Engineer: Let's start with the two chains. The target is NGG1p interacting factor NIF3 from an Alphaproteobacteria bacterium, possibly one domain of it: MSKWLDSYRVTIFVPLDALEDFILTVSPHIPAFLGTYDHVCWWSENGIEQSRKVKDGVIKRVPCARFECSLPYDEKKVTAFIETAVKPAHPWEEPVIVIQETKNLSPA
The binder is a nanobody, a single antibody domain, numbered straight along the chain: QVQLVESGGGLVQVGGSLRLSCVVSGSIFEAAVAGWYRQAPGKRREMVADIFKDGFEVYAGSVKGRFTISRDNAKKTSYLQMNNVKPEDTGVYYCRLINKKVYWGQGTQVTVSS

Folding the sequences together gives this model.
């Protein structure tokens, strides 16, 4: 019987030219907590990230992937994932990282 | 300027051991993910191992249990201890560092002979 697990959904916008190295670097931190598979992540590559640096920037549009994974409901694990894997693998100083509290369905 | 210098490659007999070192110049090592990749002739470059700043280690399935990655932040050095080597471990081994950018060493040849 499936269980409802508390979890964190992590969404990271990654420039396409950094995507492969990003996935290879961060996916090993994704544990097998929803079943028997680890490294479980997903992404779409048809996105655009728009931004402007506040003081003197120009609007920039960067082809980006939306990378997502689910992590256990443990803030320390999410923080370690972000600080030790995501941030070093991401080319931007201020990457967009969204964390949502979610429920995941796990197989019994 | 960041430079990655590998050493320790060479000829090793099947079942033997070899230790690779990568010394990193520059201030970016401590926060970086340090790793080793390899490329056999005619094949794509593949990940062998990564070690994160908190000591978390990741291995390719083909080397798990035989190879050990480590890092010494004070010496800005990562190590790959290769034990029980097999013919399929032959290739050029590249040190990789990722901290906002991907940095590669020039590679060191490892040749496993019977």
């Amino acid at each position: 019987m499936s269980k409802w697990l508390d979890s964190y959904r992590v969404t990271i916008f990654v420039p396409l030219d950094a995507l492969e190295d990003f996935i290879l670097t961060v996916s090993p931190h994704i544990p097998a907590f929803l079943g028997t598979y680890d490294h479980v992540c997903w992404w779409s590559e048809n996105g655009i990230e728009q931004s402007r640096k506040v003081k003197d920037g120009v609007i920039k549009r960067v082809p980006c992937a939306r990378f997502e994974c689910s992590l256990p409901y443990d803030e320390k694990k999410v923080t370690a994932f972000i600080e030790t894997a995501v941030k070093p693998a991401h080319p931007w100083e201020e990457p967009v990282i969204v964390i949502q509290e979610t429920k995941n369905l796990s197989p019994a | 300027q960041v430079q990655l210098v590998e050493s320790g490659g060479g000829l090793v007999q099947v079942g033997g051991s070899l230790r690779l070192s990568c010394v990193v110049s520059g201030s970016i090592f401590e926060a970086a993910v340090a790793g080793w990749y390899r490329q056999a002739p005619g094949k794509r470059r593949e990940m062998v191992a990564d070690i994160f700043k908190d000591g978390f280690e990741v291995y390719a399935g083909s080397v798990k249990g035989r190879f050990t990655i480590s890092r010494d932040n004070a010496k800005k050095t990562s190590y790959l201890q290769m034990n029980n080597v097999k013919p399929e471990d032959t290739g050029v081994y590249y040190c990789r560092l990722i901290n906002k950018k991907v940095y590669w060493g020039q590679g060191t040849q490892v040749t496993v002979s019977s």
Where does it sit?

Analyst: On two helical stretches of the target, one around Asp21 to Thr25 and one from Ala80 to Ala89, plus the loops holding Pro28, His29 and His90 to Glu93. The nanobody reaches them with its three variable loops, CDR1, CDR2 and CDR3. Every structure and every outcome here is computed; none of these proteins has been made or tested, so any effect on binding is a prediction.

Engineer: First step, a pair: D50A in CDR2 and V102D in CDR3. Can I order D50A/V102D without worrying about losing binding?

Analyst: No, binding likely drops, so the starting design remains the current lead. The binder's Asp50 has no steady contact to lose, but its Val102 rests against the target's Asp21. The variant gets no reliable placement, so its new contacts can't be read. An aspartate facing Asp21 would set two negative charges near each other, which may hurt, though the pair doesn't show which mutation matters.

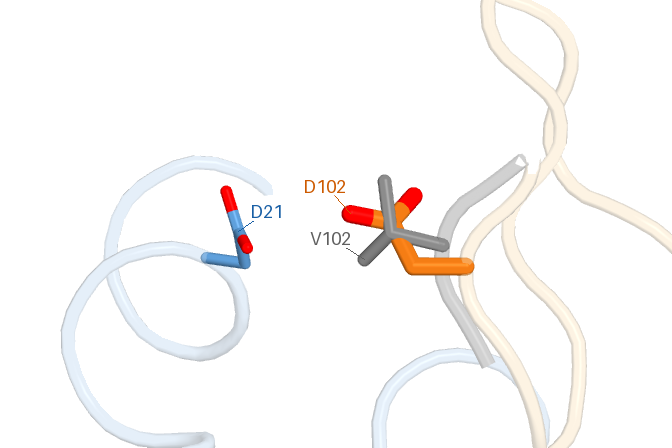
V102D laid onto the earlier design's pose, near the target's Asp21, with the old side chain in gray, the new one in orange and target residues in blue. These views use one predicted model apiece and draw its polar contacts as dashes; only those that persist from model to model count as bonds in the text.

Engineer: Next is D54N, also in CDR2. Can it be regarded as beneficial for engagement of the target?

Analyst: No, it is predicted to be detrimental, and the lead stays put. Asp54 lies against the target's Thr84, and with asparagine the model no longer finds a dependable pose. Asparagine is almost the same size but uncharged, so the lost negative charge is the likely reason.

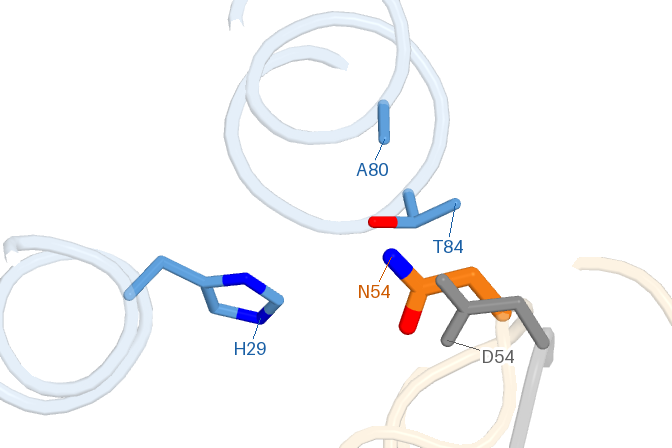
D54N laid onto the earlier design's pose, with the target's His29, Ala80 and Thr84.

Engineer: Two positions back, does F52Y do anything to binding at all?

Analyst: Yes, it is expected to weaken it, so Phe52 stays for now. That ring touches the target's Thr25, His29 and Ala85. Tyrosine keeps the ring and adds a hydroxyl, and the variant's placement is uncertain. The extra polar group may sit poorly in a largely greasy contact.

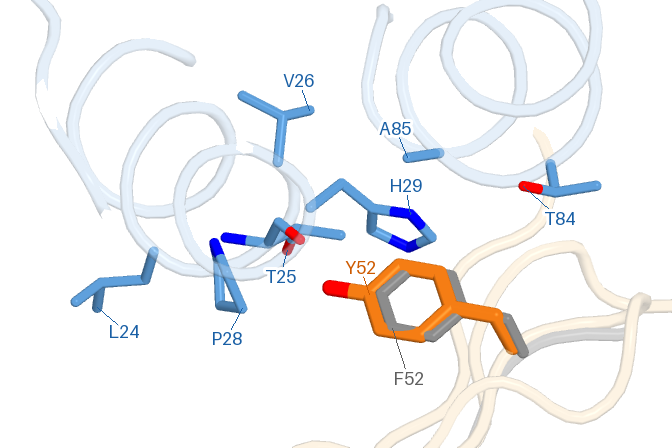
F52Y laid onto the earlier design's pose, among target residues including Thr25, His29, Thr84 and Ala85.

Engineer: Now V58A at the end of CDR2, together with N99Y in CDR3. Can you tell me, please, whether binding to the target gets worse or better with the V58A/N99Y variant?

Analyst: Better, most likely, and it becomes the current lead. At 58, the smaller alanine still touches the target's Pro28, as valine did. At 99, asparagine had only grazed Pro88, while tyrosine lies firmly against it. Aromatic rings often pair well with proline, so N99Y is a plausible contributor, but the two mutations were never separated.

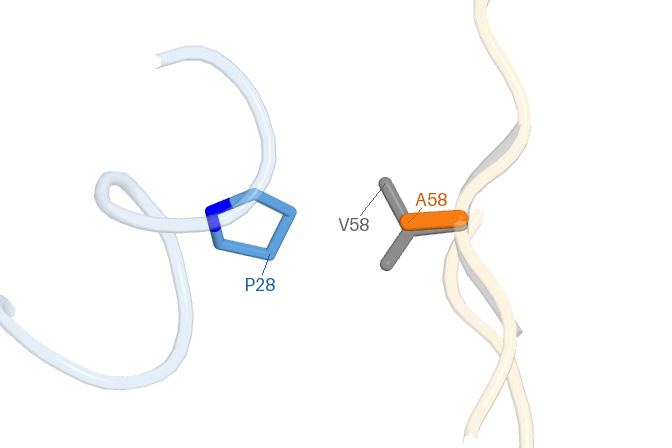
V58A beside the target's Pro28.

Engineer: On that lead, is it true that K53S/I98V, one mutation in CDR2 and one in CDR3, would leave binding to the target unaffected?

Analyst: No, binding would drop, and by a wide margin in the predictions. The lead is unchanged. Lys53 contacts the target's Thr84, and Ile98 contacts Asp21 and Ala89; neither replacement can be placed with confidence. Serine is much shorter than lysine and has no charge, whereas isoleucine to valine is a mild trim. That makes K53S the likelier culprit, but this step can't prove it.

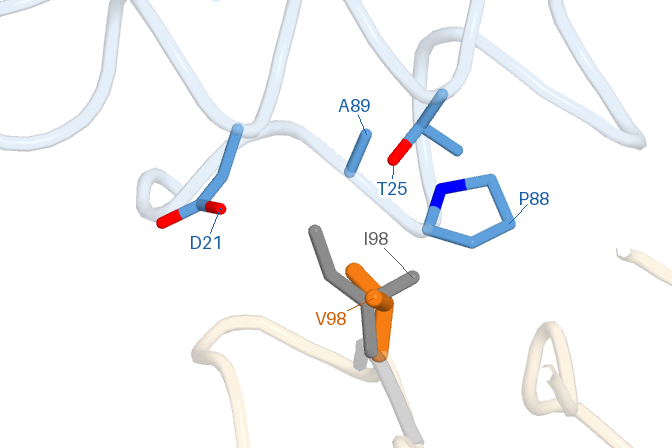
I98V laid onto the earlier design's pose, with the target's Asp21, Thr25, Pro88 and Ala89.

Engineer: Staying in CDR2, can the K53T/D54W variant out-bind the current lead?

Analyst: No, it is predicted to fall far short, and it is dropped. Both original residues rest on the target's Thr84, and the model offers no trustworthy position for either new one. The pair removes a positive and a negative charge at once and adds a bulky ring. Any of these could be at fault.

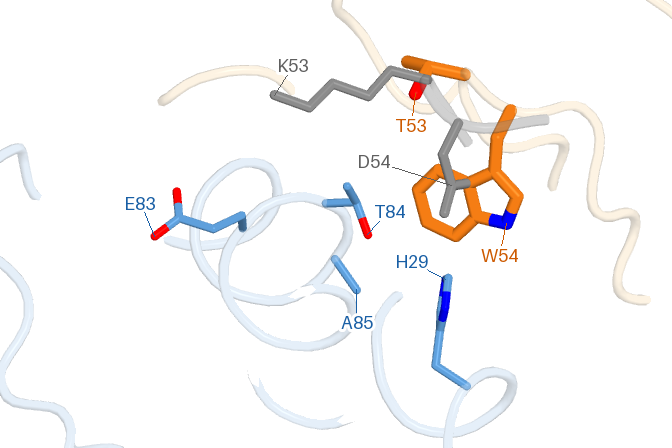
K53T and D54W near the target's His29, Glu83, Thr84 and Ala85.

Engineer: Then A31M in CDR1 with F56S in CDR2. Can I order A31M/F56S without worrying about losing binding?

Analyst: No, binding likely drops steeply, and the lead holds. Ala31 only brushes the target's Pro88, while Phe56 packs against Pro28 and His29. The variant's pose is too unsure to read. Swapping a large aromatic for a small polar serine probably gives up greasy contact, though the longer methionine at 31 could share the blame.

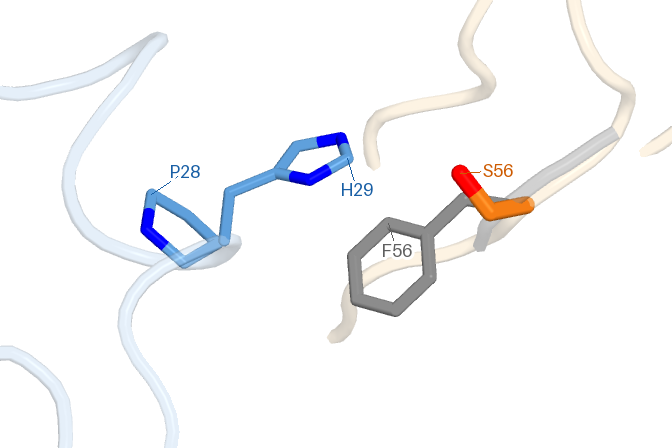
F56S laid onto the earlier design's pose, beside the target's Pro28 and His29.

Engineer: Back to position 54: can D54G be regarded as beneficial for engagement of the target?

Analyst: No, the predictions call it strongly detrimental, so Asp54 is kept. Glycine has no side chain to rest on the target's Thr84, and no confident pose emerges. Asparagine at this position was also predicted to lose, without a partner mutation to confuse matters. Together they suggest that the acidic side chain itself is worth having.

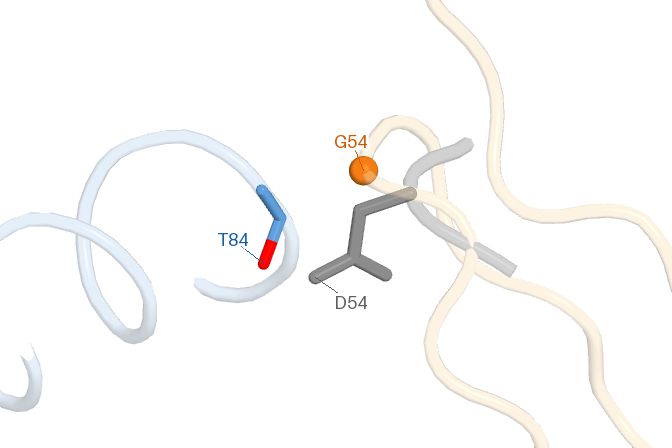
D54G near the target's Thr84.

Engineer: Position 52 again, this time going smaller. Does F52T do anything to binding at all?

Analyst: Yes, it is predicted to strengthen it, and it becomes the current lead. Phe52 had touched the target's Thr25, His29 and Ala85; Thr52 touches Thr84 instead. Elsewhere, the binder's Met47 now meets Pro28, and its Asp50 gains a hydrogen bond to His29. A full aromatic ring may simply be more bulk than this spot needs, with those neighboring contacts making up for the loss.

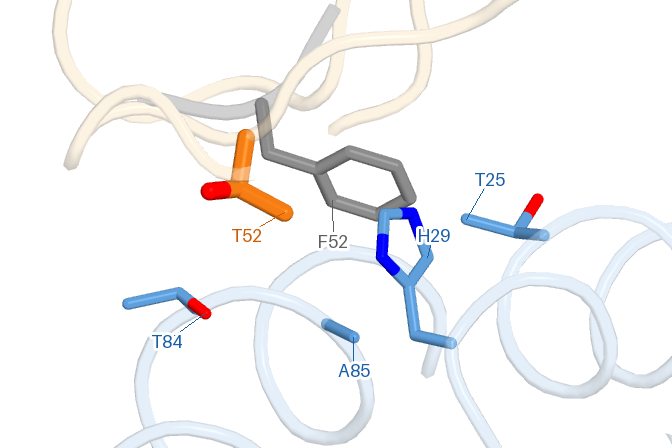
F52T with the target's Thr25, His29, Thr84 and Ala85.

Engineer: With that in place, can you tell me, please, whether binding gets worse or better with A58P/R96Y, in CDR2 and CDR3?

Analyst: Worse, most likely, and by a lot. The lead stays. Ala58 touches the target's Pro28. Arg96 does more: it forms a salt bridge with Asp21, and its side chain hydrogen-bonds to Asp21's backbone and to Thr25. The variant has no settled pose. Tyrosine can't supply arginine's positive charge, and proline is rigid, so either mutation could be harmful.

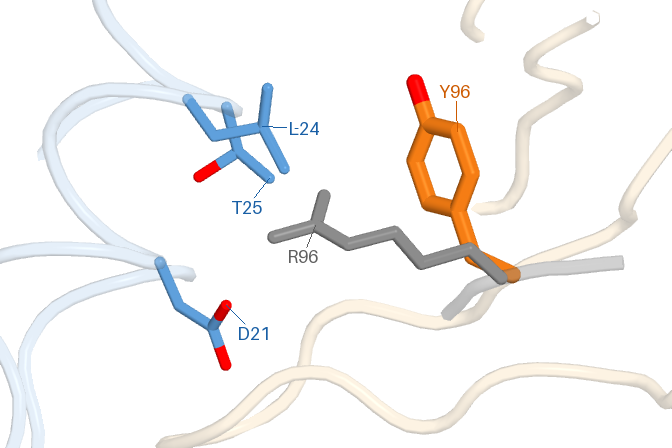
R96Y near the target's Asp21, Leu24 and Thr25.

Engineer: Is it true that T52L would leave binding to the target unaffected?

Analyst: No, binding would rise, according to the predictions, and this is the new lead. Thr52 touched only Thr84 on the target; Leu52 reaches His29, Thr84 and Ala85. Ile98 loses its contact with Asp21 along the way. Leucine is greasy without being aromatic, which seems to fit here better than either phenylalanine or threonine.

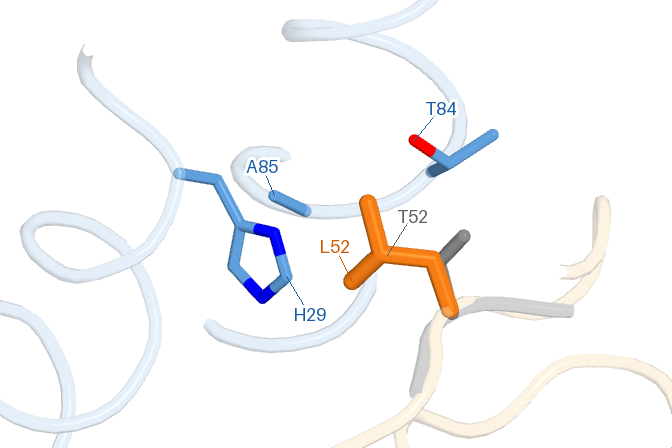
T52L with the target's His29, Thr84 and Ala85.

Engineer: Can the D50R variant out-bind the current lead?

Analyst: No, it is expected to fall far short, so Asp50 remains. In this lead, Asp50 hydrogen-bonds to the target's His29 and packs against it. Arginine is much larger and reverses the charge, and the model can't place it confidently. Losing the acidic partner for His29 is a reasonable explanation.

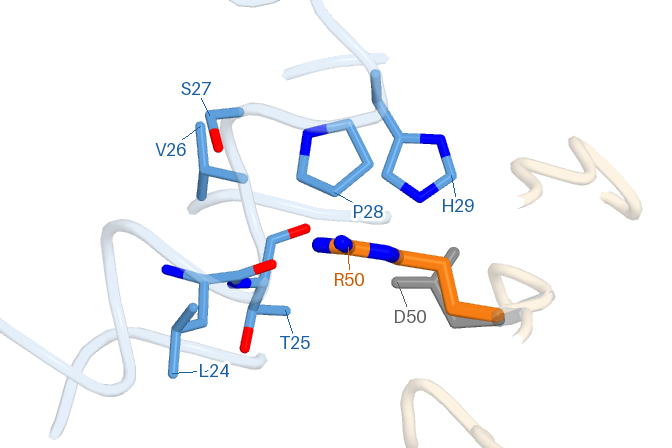
D50R laid onto the earlier design's pose, around target residues Leu24 to His29.

Engineer: A CDR2 and CDR3 pair next. Can I order K53N/Y99L without worrying about losing binding?

Analyst: No, a large drop is likely, and the lead stands. Lys53 contacts the target's Thr84 and Tyr99 contacts Pro88, and neither substitute has a reliable pose. Asparagine lacks lysine's length and charge, while leucine lacks tyrosine's ring. Both losses are plausible causes, and the pair can't rank them.

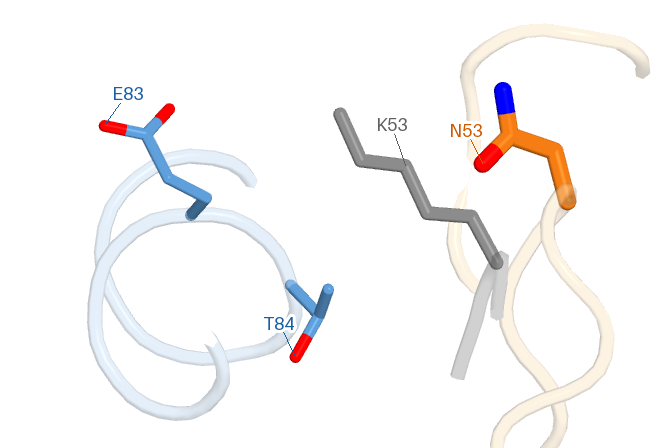
K53N near the target's Glu83 and Thr84.

Engineer: I98V returns, now with E57T in CDR2. Can E57T/I98V be regarded as beneficial for engagement of the target?

Analyst: Yes, it is predicted to be beneficial, and it takes over as the lead. Position 57 grazes the target's His29 both before and after. Val98 keeps the contacts Ile98 had, with Thr25 and Ala89. Arg96 does lose its salt bridge to Asp21, so the contacts don't explain the gain. It does suggest that I98V was not the main problem when it was paired with K53S, though the background has changed since.

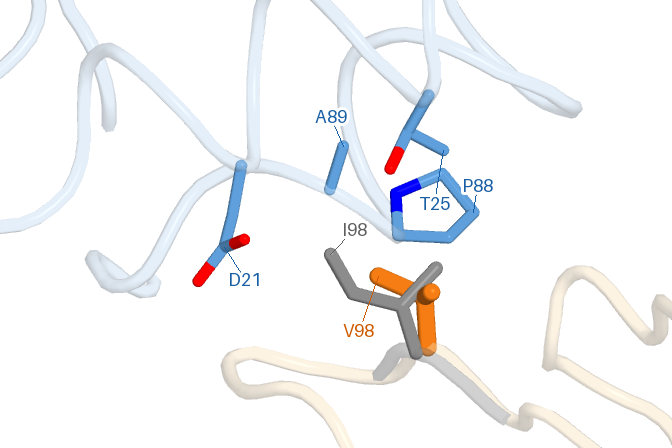
I98V with the target's Asp21, Thr25, Pro88 and Ala89.

Engineer: Does D50L/L52K, both in CDR2, do anything to binding at all?

Analyst: Yes, it is predicted to weaken it severely, and the lead is kept. Asp50 bonds to the target's His29, and Leu52 packs on His29, Thr84 and Ala85. No dependable pose appears for the variant. The pair puts a greasy residue where a polar one was working and a charged one where a greasy one was, so both changes look unfavorable, but their shares are unknown.

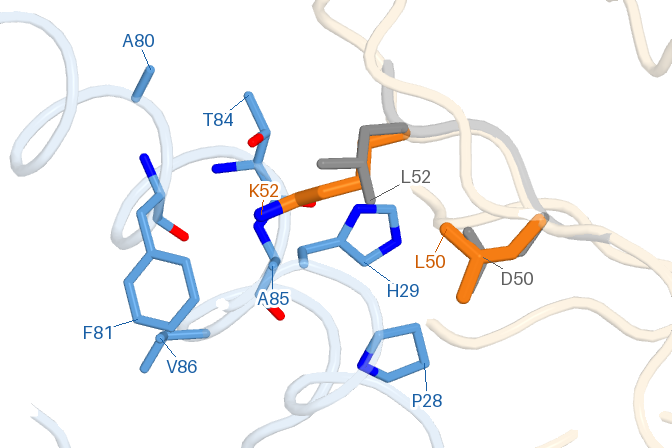
D50L and L52K laid onto the earlier design's pose, among target residues including His29, Thr84 and Ala85.

Engineer: Over to CDR1. Can you tell me, please, whether binding gets worse or better with the V33I variant?

Analyst: Most likely neither; the predictions put it about level, so the lead keeps Val33. Valine touches the target's Thr25, while isoleucine touches Ala85 and Pro88 instead. Both are greasy and similar in size, which fits an even trade.

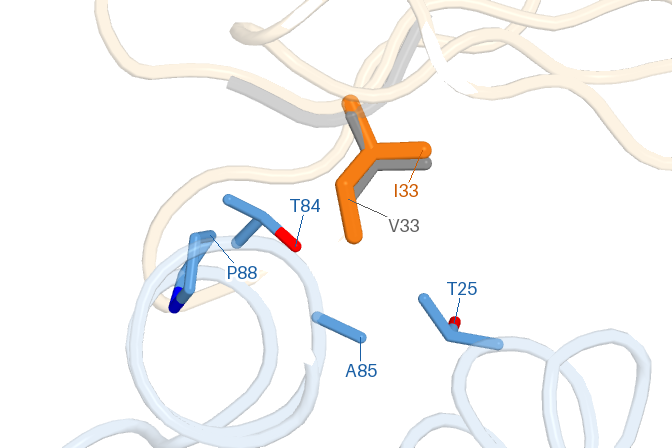
V33I near the target's Thr25, Thr84, Ala85 and Pro88.

Engineer: Is it true that V98L would leave binding to the target unaffected?

Analyst: No, binding would drop, and the predicted loss is large. Val98 stays. The contacts don't account for this: leucine touches Thr25 and Ala89 just as valine does, and Arg96 even regains its salt bridge with Asp21. Perhaps the differently shaped side chain fits less well, but that is a guess.

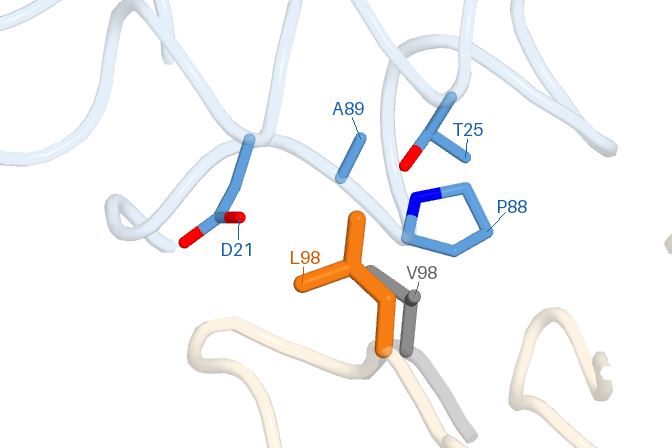
V98L with the target's Asp21, Thr25, Pro88 and Ala89.

Engineer: And Arg96 by itself: can the R96T variant out-bind the current lead?

Analyst: No, it is predicted to fall short, and the lead is retained. Arg96 hydrogen-bonds to the target's Thr25, and Thr96 makes no steady contact at all. Threonine is short and uncharged, so it probably can't replace what arginine's long side chain does.

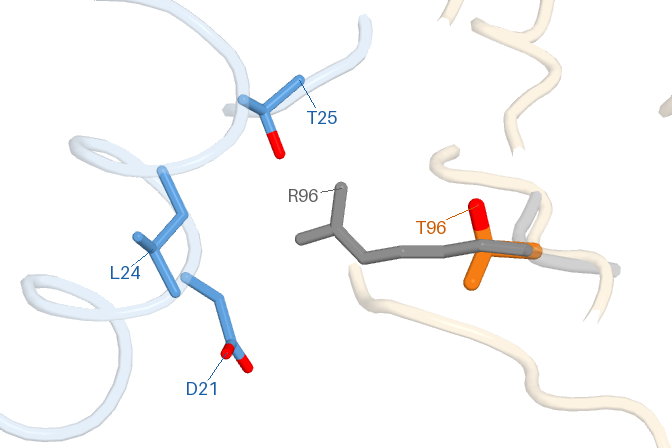
R96T near the target's Asp21, Leu24 and Thr25.

Engineer: So which design finishes on top?

Analyst: The lead from the E57T/I98V step. It differs from the start by F52L, E57T, V58A, I98V and N99Y, and is predicted to bind far better than the starting design. Its sequence: QVQLVESGGGLVQVGGSLRLSCVVSGSIFEAAVAGWYRQAPGKRREMVADILKDGFTAYAGSVKGRFTISRDNAKKTSYLQMNNVKPEDTGVYYCRLVYKKVYWGQGTQVTVSS

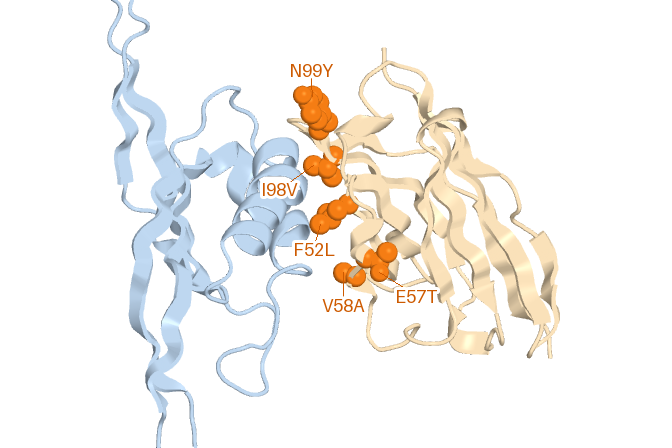
The whole final complex, with the target in pale blue, the binder in pale orange and the side chains that differ from the start as orange spheres.

Engineer: What does this target want from a binder, then?

Analyst: In CDR2, the predictions favor a greasy, non-aromatic residue at 52, against the target's His29, Thr84 and Ala85; leucine did best, and tyrosine lost. They favor keeping Asp50 facing His29, since arginine alone was costly. Asp54 is best left alone, because asparagine and glycine each lost on their own. Lys53 also looks worth keeping by Thr84, though every replacement there came with a second mutation. Alanine serves at 58 beside Pro28, but its own effect was never isolated.

In CDR3, they favor a long, positively charged arginine at 96, reaching Thr25. The salt bridge to Asp21 is a poor guide on its own: it vanished in a better design and returned in a worse one. Valine suits 98, where leucine lost heavily. Tyrosine at 99, against Pro88, looks promising but was only tested in pairs. Lys100 was never varied, yet its side chain bonds to the target's backbone at Lys87, His90 and Trp92, so it merits care. In CDR1, position 33 accepts valine or isoleucine.

What to avoid, by these predictions, is reversing the charge at 50, removing it at 54, or shortening the arginine at 96. Adding an acid at 102, beside Asp21, also looks risky, though that rests on one paired step.